Q: How does a small protein grip a site that combines a strand's hydrogen-bonding backbone, polar side chains and greasy aromatic loops? The target is an enoyl reductase domain-containing protein from Phytophthora, and the design is a 68-residue minibinder.

Target: MILSTMASPENPYRVGHDLVGKVVEVGSDIKDYQVGDEVYAMMWFDATGTFVEYLNVDTKRAAPKPSNMSFNEAAGVPLAGQTSWQALFTYGKLQKGQRVQILGGSSATGLFVIQIAKALDAEVVVTCSHRNVELVKSLGADQAIDYTSDKWSDVLAEHSIDLVYDCGTGFFVTIVVIDKPIESPIGATQHQIFNAPCTEYLLELKKLIEAGQVKMVIDSVHPLENLVEVMKICMSRRAKGKIIIEVAKE

Starting binder: SSFPMQIMEQGYQPLALTREPKNLKLHIRSLKTGEDIELVIPVTELKKPPYDLADTFRVAKKYIRRLQ

A: The binder's first strand pairs with the backbone of target Q190, Q192 and F194, while its helices meet target W44, F172 and F194. Every structure and binding effect here is computed rather than measured. Each mutant is compared with its parent, the best design so far.

Q: Is predicted binding increased, decreased or unchanged by R to L at position 29?

A: Decreased, sharply. On the binder's second strand, R29 only grazes target R61, A196 and P197, yet the mutant has no reliable bound structure. Such faint contacts don't explain the loss.

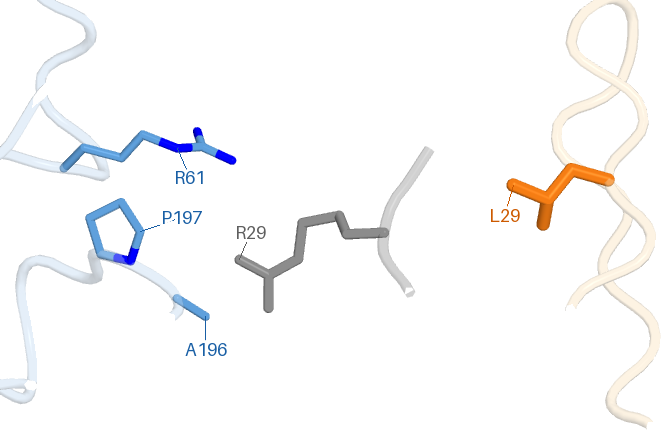
R to L at position 29, overlaid on the parent's pose near target R61, A196 and P197, with the old side chain gray, the new orange and target residues blue. Here and below, any dashes link polar atoms that lie close in one sampled model; the text follows the consensus of the predictions, so the two can differ.

Q: Suppose the binder carries F to Y at position 57. Predicted gain, loss or no real change?

A: No real change, so the parent stays. F57, in the second helix, rests against target F194. Tyrosine finds no lasting contact, and binder M8 and L53 lose their packing, apparently at little cost.

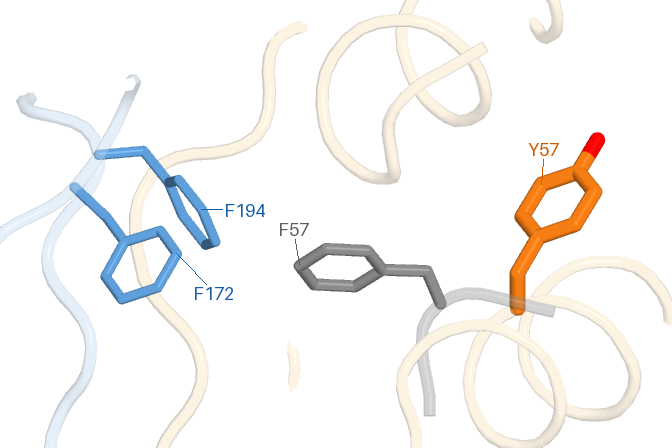
F to Y at position 57, with target F172 and F194.

Q: Verdict on S to I at position 2 with Q to Y at position 13?

A: Neutral in the prediction, and neither is kept. Either residue at loop position 2 touches target F171. On the first strand, Y13 keeps target W44 and trades a hydrogen bond to the N195 backbone for packing on F45 and A196. Binder F3 leaves target F194, so gains and losses may cancel.

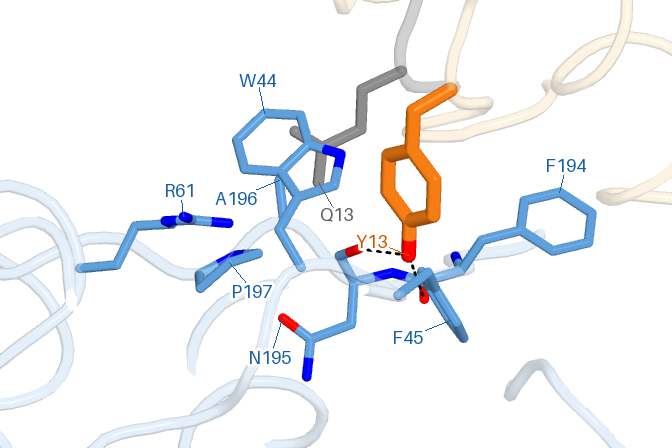
Q to Y at position 13, with target W44, F45, N195 and A196.

Q: True or false: R to V at position 19 weakens predicted binding.

A: False; it is expected to bind about as well, and the parent stays. Valine loses arginine's packing on target Q190 and hydrogen bond to Q192, but keeps the backbone bond to Q190. New packing of binder L53 on target Q192 may compensate.

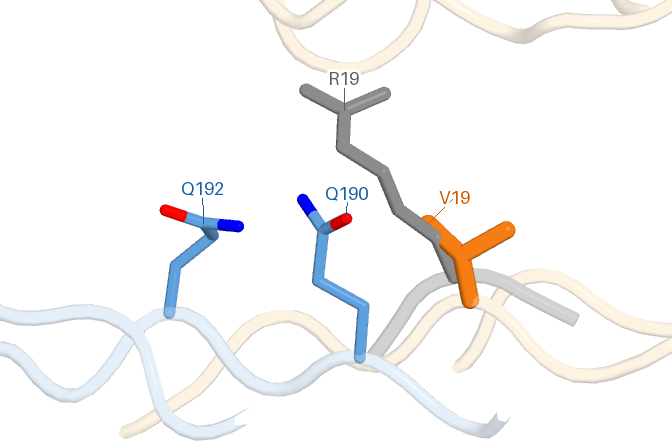
R to V at position 19, with target Q190 and Q192.

Q: Does L to N at position 17 with T to S at position 18 improve predicted affinity?

A: No, it drops steeply, leaving no convincing complex. In the parent, L17 pairs with the backbone of target Q192, while T18 packs against and hydrogen-bonds to target H191. Both new residues favor strands less, which may undermine the pairing.

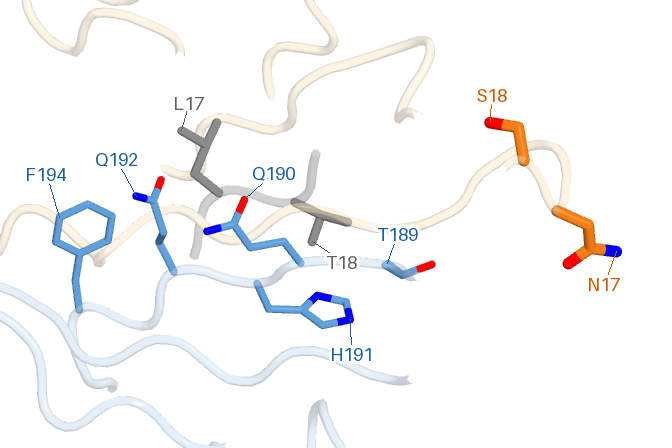
L to N at position 17 and T to S at position 18, overlaid on the parent's pose near target H191 and Q192.

Q: Classify P to D at position 4, M to R at position 8 and L to Y at position 53 together.

A: Predicted binding is essentially unchanged, and none is kept. In the first helix, D4 loses proline's packing on target F194, while R8 lies against target W44 and adds F45. Y53 exchanges target F172 for Q192 and F194, hydrogen-bonding to the glutamine. Binder S2 and F57 lose their packing, perhaps evening the balance.

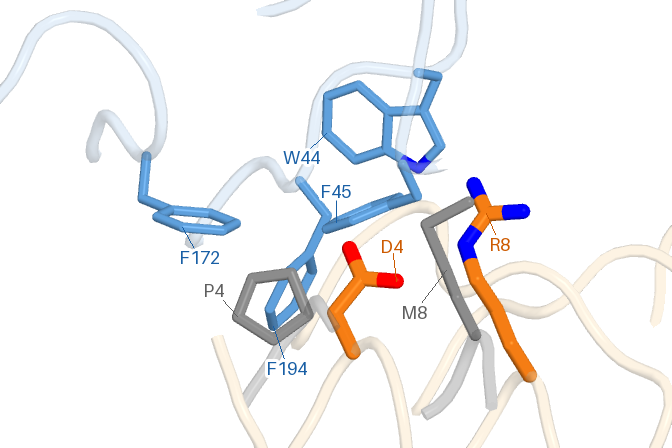
P to D at position 4 and M to R at position 8, with target W44, F45 and F194.

Q: Take T to S at position 44 with L to E at position 53. Gain, loss or no real change?

A: A predicted gain, making this the parent. Loop position 44 has no stable target contact either way, and E53, in the second helix, gives up leucine's packing on target F172. Binder F57 leaves target F194, while binder H27 gains a hydrogen bond to target Y91. That bond may help, but neither replacement can be credited alone.

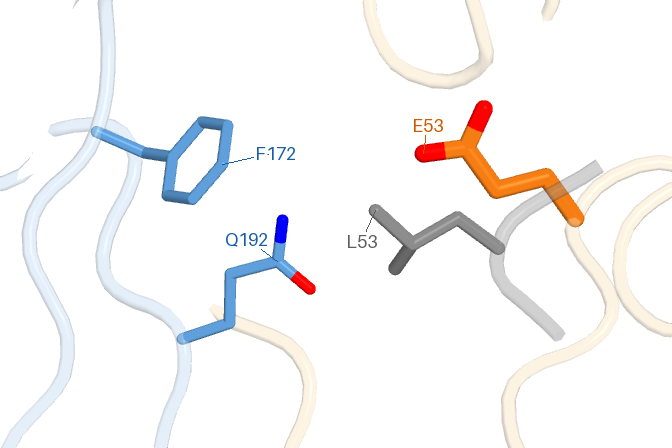
L to E at position 53, with target F172 and Q192.

Q: Verdict on I to V at position 64?

A: Beneficial in the prediction, and carried forward. Neither side chain in this second-helix position holds the target, so the effect seems indirect. Binder H27 loses its bond, but E53 now hydrogen-bonds to target Q192, and binder R29 no longer sits close to target R61, possibly easing repulsion between positive charges.

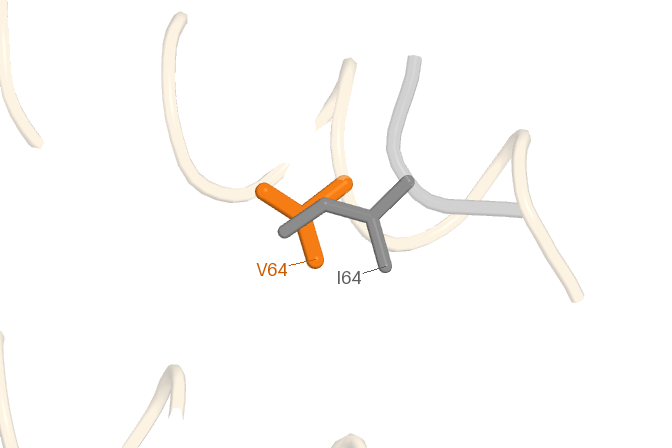
I to V at position 64, with no target residue near enough to draw.

Q: True or false: S to Q at position 1, Q to W at position 6 and P to K at position 21 together weaken binding.

A: True, it is predicted to bind less well. Positions 1 and 6 make no lasting contact before or after. Binder P21 sits against target I186, which lysine only brushes. Losing proline's packing and loop rigidity may contribute.

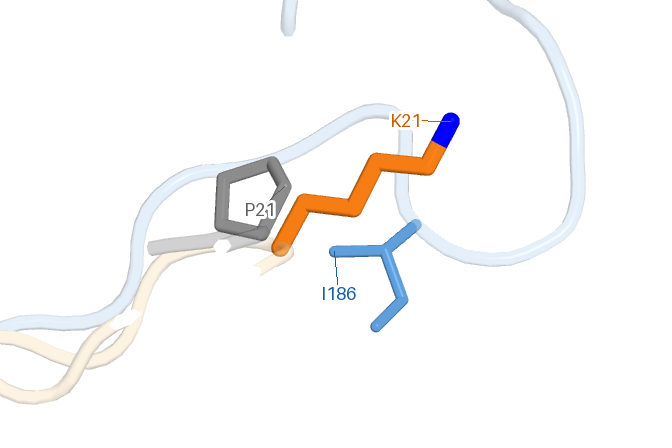
P to K at position 21, with target I186.

Q: Does affinity improve with F to M at position 3, I to T at position 7 and S to D at position 30?

A: No, predicted affinity falls sharply, with no dependable binding arrangement. Of the original three, only F3 holds the target, at F194. Losing that ring could matter, as could disturbing the binder's fold.

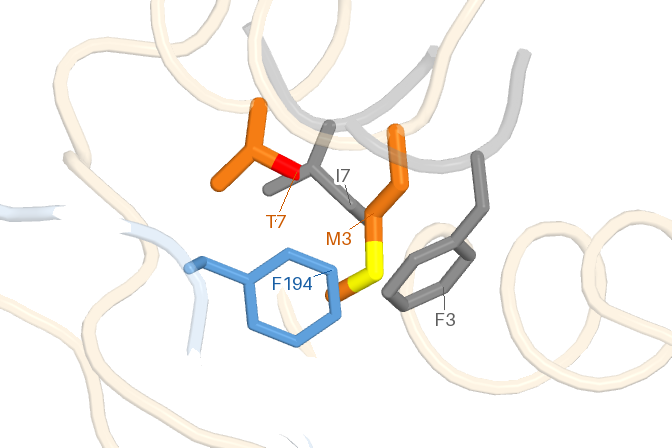
F to M at position 3 and I to T at position 7, with target F194.

Q: Is binding increased, decreased or unchanged by L to Y at position 15 with E to L at position 53?

A: Greatly decreased in the prediction, which cannot place the binder reliably. The parent's L15 pairs with the backbone of target F194 and touches A196, while its E53 bonds to target Q192. Tyrosine may crowd the strand, and leucine cannot supply glutamate's hydrogen bond.

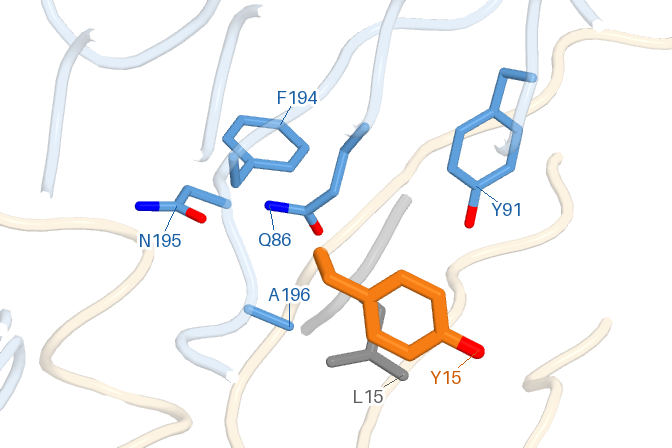
L to Y at position 15, with target Y91, F194 and A196.

Q: Consider M to E at position 5, P to L at position 14 and E to D at position 20. Gain, loss or no real change?

A: A large predicted loss. E5 loses methionine's packing on target F45, plausibly because charge suits that ring poorly. L14 still meets target F194, and position 20 stays peripheral. Binder H27 regains its bond to target Y91, but F3 and R19 lose packing and E53 loses its bond.

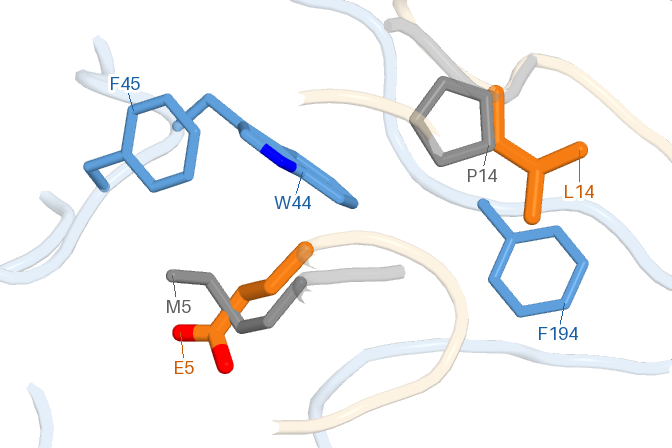
P to L at position 14 and M to E at position 5, with target W44, F45 and F194.

Q: Verdict on Q to K at position 6, V to R at position 43 and K to N at position 47?

A: Beneficial as modelled, and all three are kept. None of these positions engages the target steadily, before or after. However, binder Y51 gains packing on target Q190 and a hydrogen bond to the A188 backbone. The loop replacements at 43 and 47 may help position it, though none is tested alone.

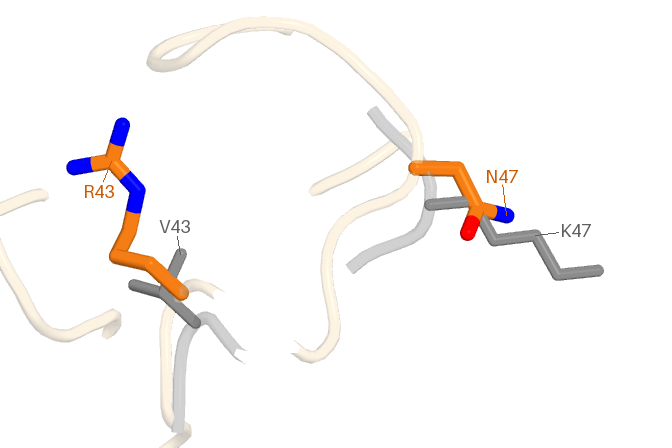
V to R at position 43 and K to N at position 47, with no target residue near enough to draw.

Q: True or false: Q to W at position 13, P to L at position 14 and R to Y at position 19 together weaken binding.

A: True, predicted binding is far weaker. W13 adds packing on target W44, R61 and P197, and L14 retains target F194. Y19 keeps the backbone pairing but loses arginine's other hydrogen bonds to target Q190 and Q192. Binder F3 also loses its packing and Y51 its bonds to the target backbone, which may outweigh the additions.

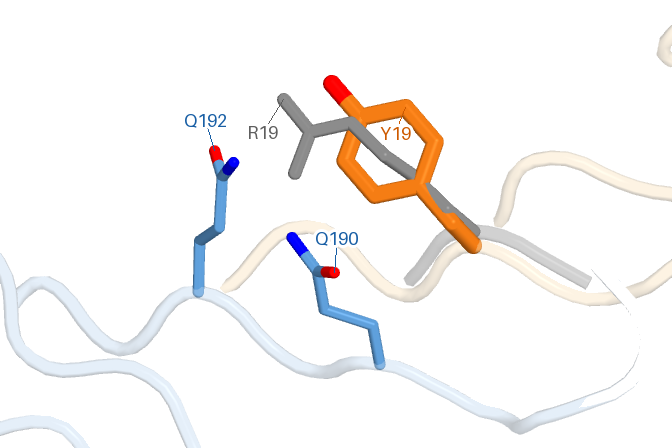
R to Y at position 19, with target Q190 and Q192.

Q: Does F to D at position 3 improve affinity?

A: No, computed affinity drops greatly. The first helix's F3 lies against target F194, whereas aspartate makes no stable contact, probably because a small charged group cannot replace ring packing. Binder L17 also leaves target F194, and Y51 loses its bonds to target I186 and A188.

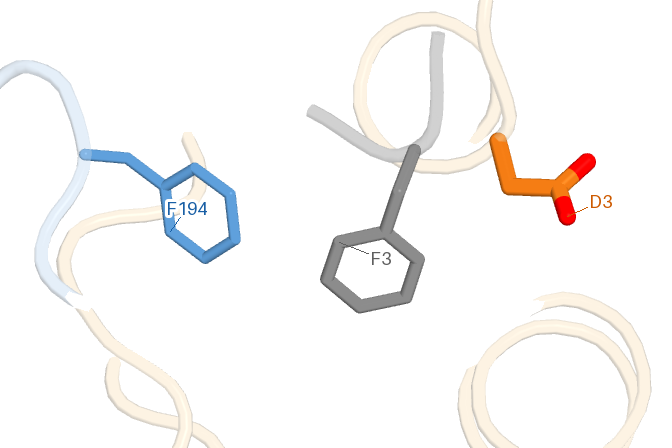
F to D at position 3, with target F194.

Q: Classify M to I at position 8, L to N at position 15 and R to G at position 19 together.

A: Predicted binding is strongly decreased, with no credible complex. The parent's M8 covers target W44 and F45, while its L15 and R19 pair with target F194 and Q190. Asparagine and flexible glycine may loosen that strand, but the three effects can't be separated.

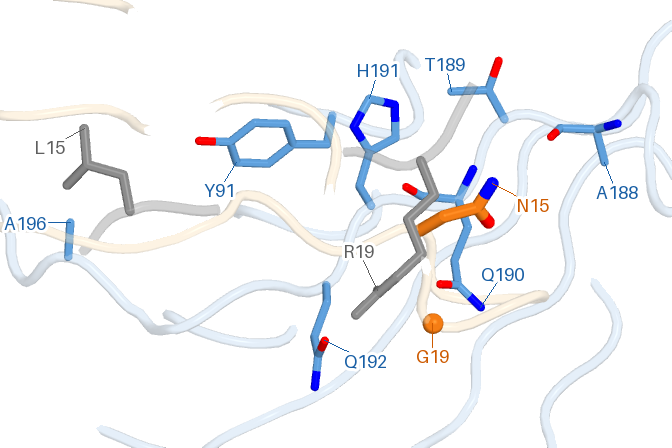
R to G at position 19 and L to N at position 15, overlaid on the parent's pose near target Q190, Q192 and A196.

Q: Suppose E to L at position 53 comes alone. Gain, loss or no real change?

A: A large predicted loss. Leucine recovers packing on target F172 but forfeits the hydrogen bond to Q192. Binder L17 loses its packing on target F194, and Y51 its bonds to the target backbone. In this parent, glutamate seems to support the wider interface.

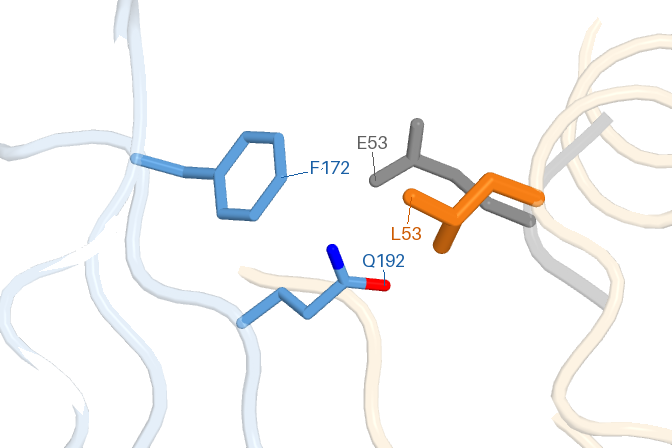
E to L at position 53, with target F172 and Q192.

Q: Which design is best overall?

A: The one carrying K6, R43, S44, N47, E53 and V64. It is predicted to bind far better than the start, with a confidently modelled interface.

Final binder: SSFPMKIMEQGYQPLALTREPKNLKLHIRSLKTGEDIELVIPRSELNKPPYDEADTFRVAKKYVRRLQ

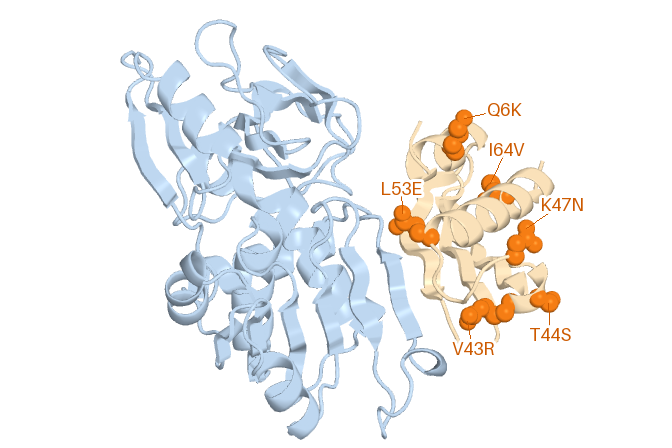
The final complex, with the target pale blue, the binder pale orange and side chains that differ from the start as orange spheres.

Q: What does this target want from a binder?

A: The predictions favor a strand whose positions 15, 17 and 19 pair with target F194, Q192 and Q190, with leucines at 15 and 17 and threonine at 18 against target H191. Arginine at 19 adds hydrogen bonds, though valine is tolerated in the starting design.

Around that strand, they favor nonpolar cover for the target's rings: binder F3, P4 and P14 on target F194, and binder M5 and M8 on the patch formed by target W44 and F45. Polar groups get polar partners, with binder E53 bonding to target Q192 and binder Y51 to the backbone of target I186 and A188. Replacements outside the interface, such as valine at 64, can also help.

They disfavor aspartate at 3, leucine at 29 and a return to leucine at 53. Combined replacements also caution against putting asparagine or glycine in the paired strand.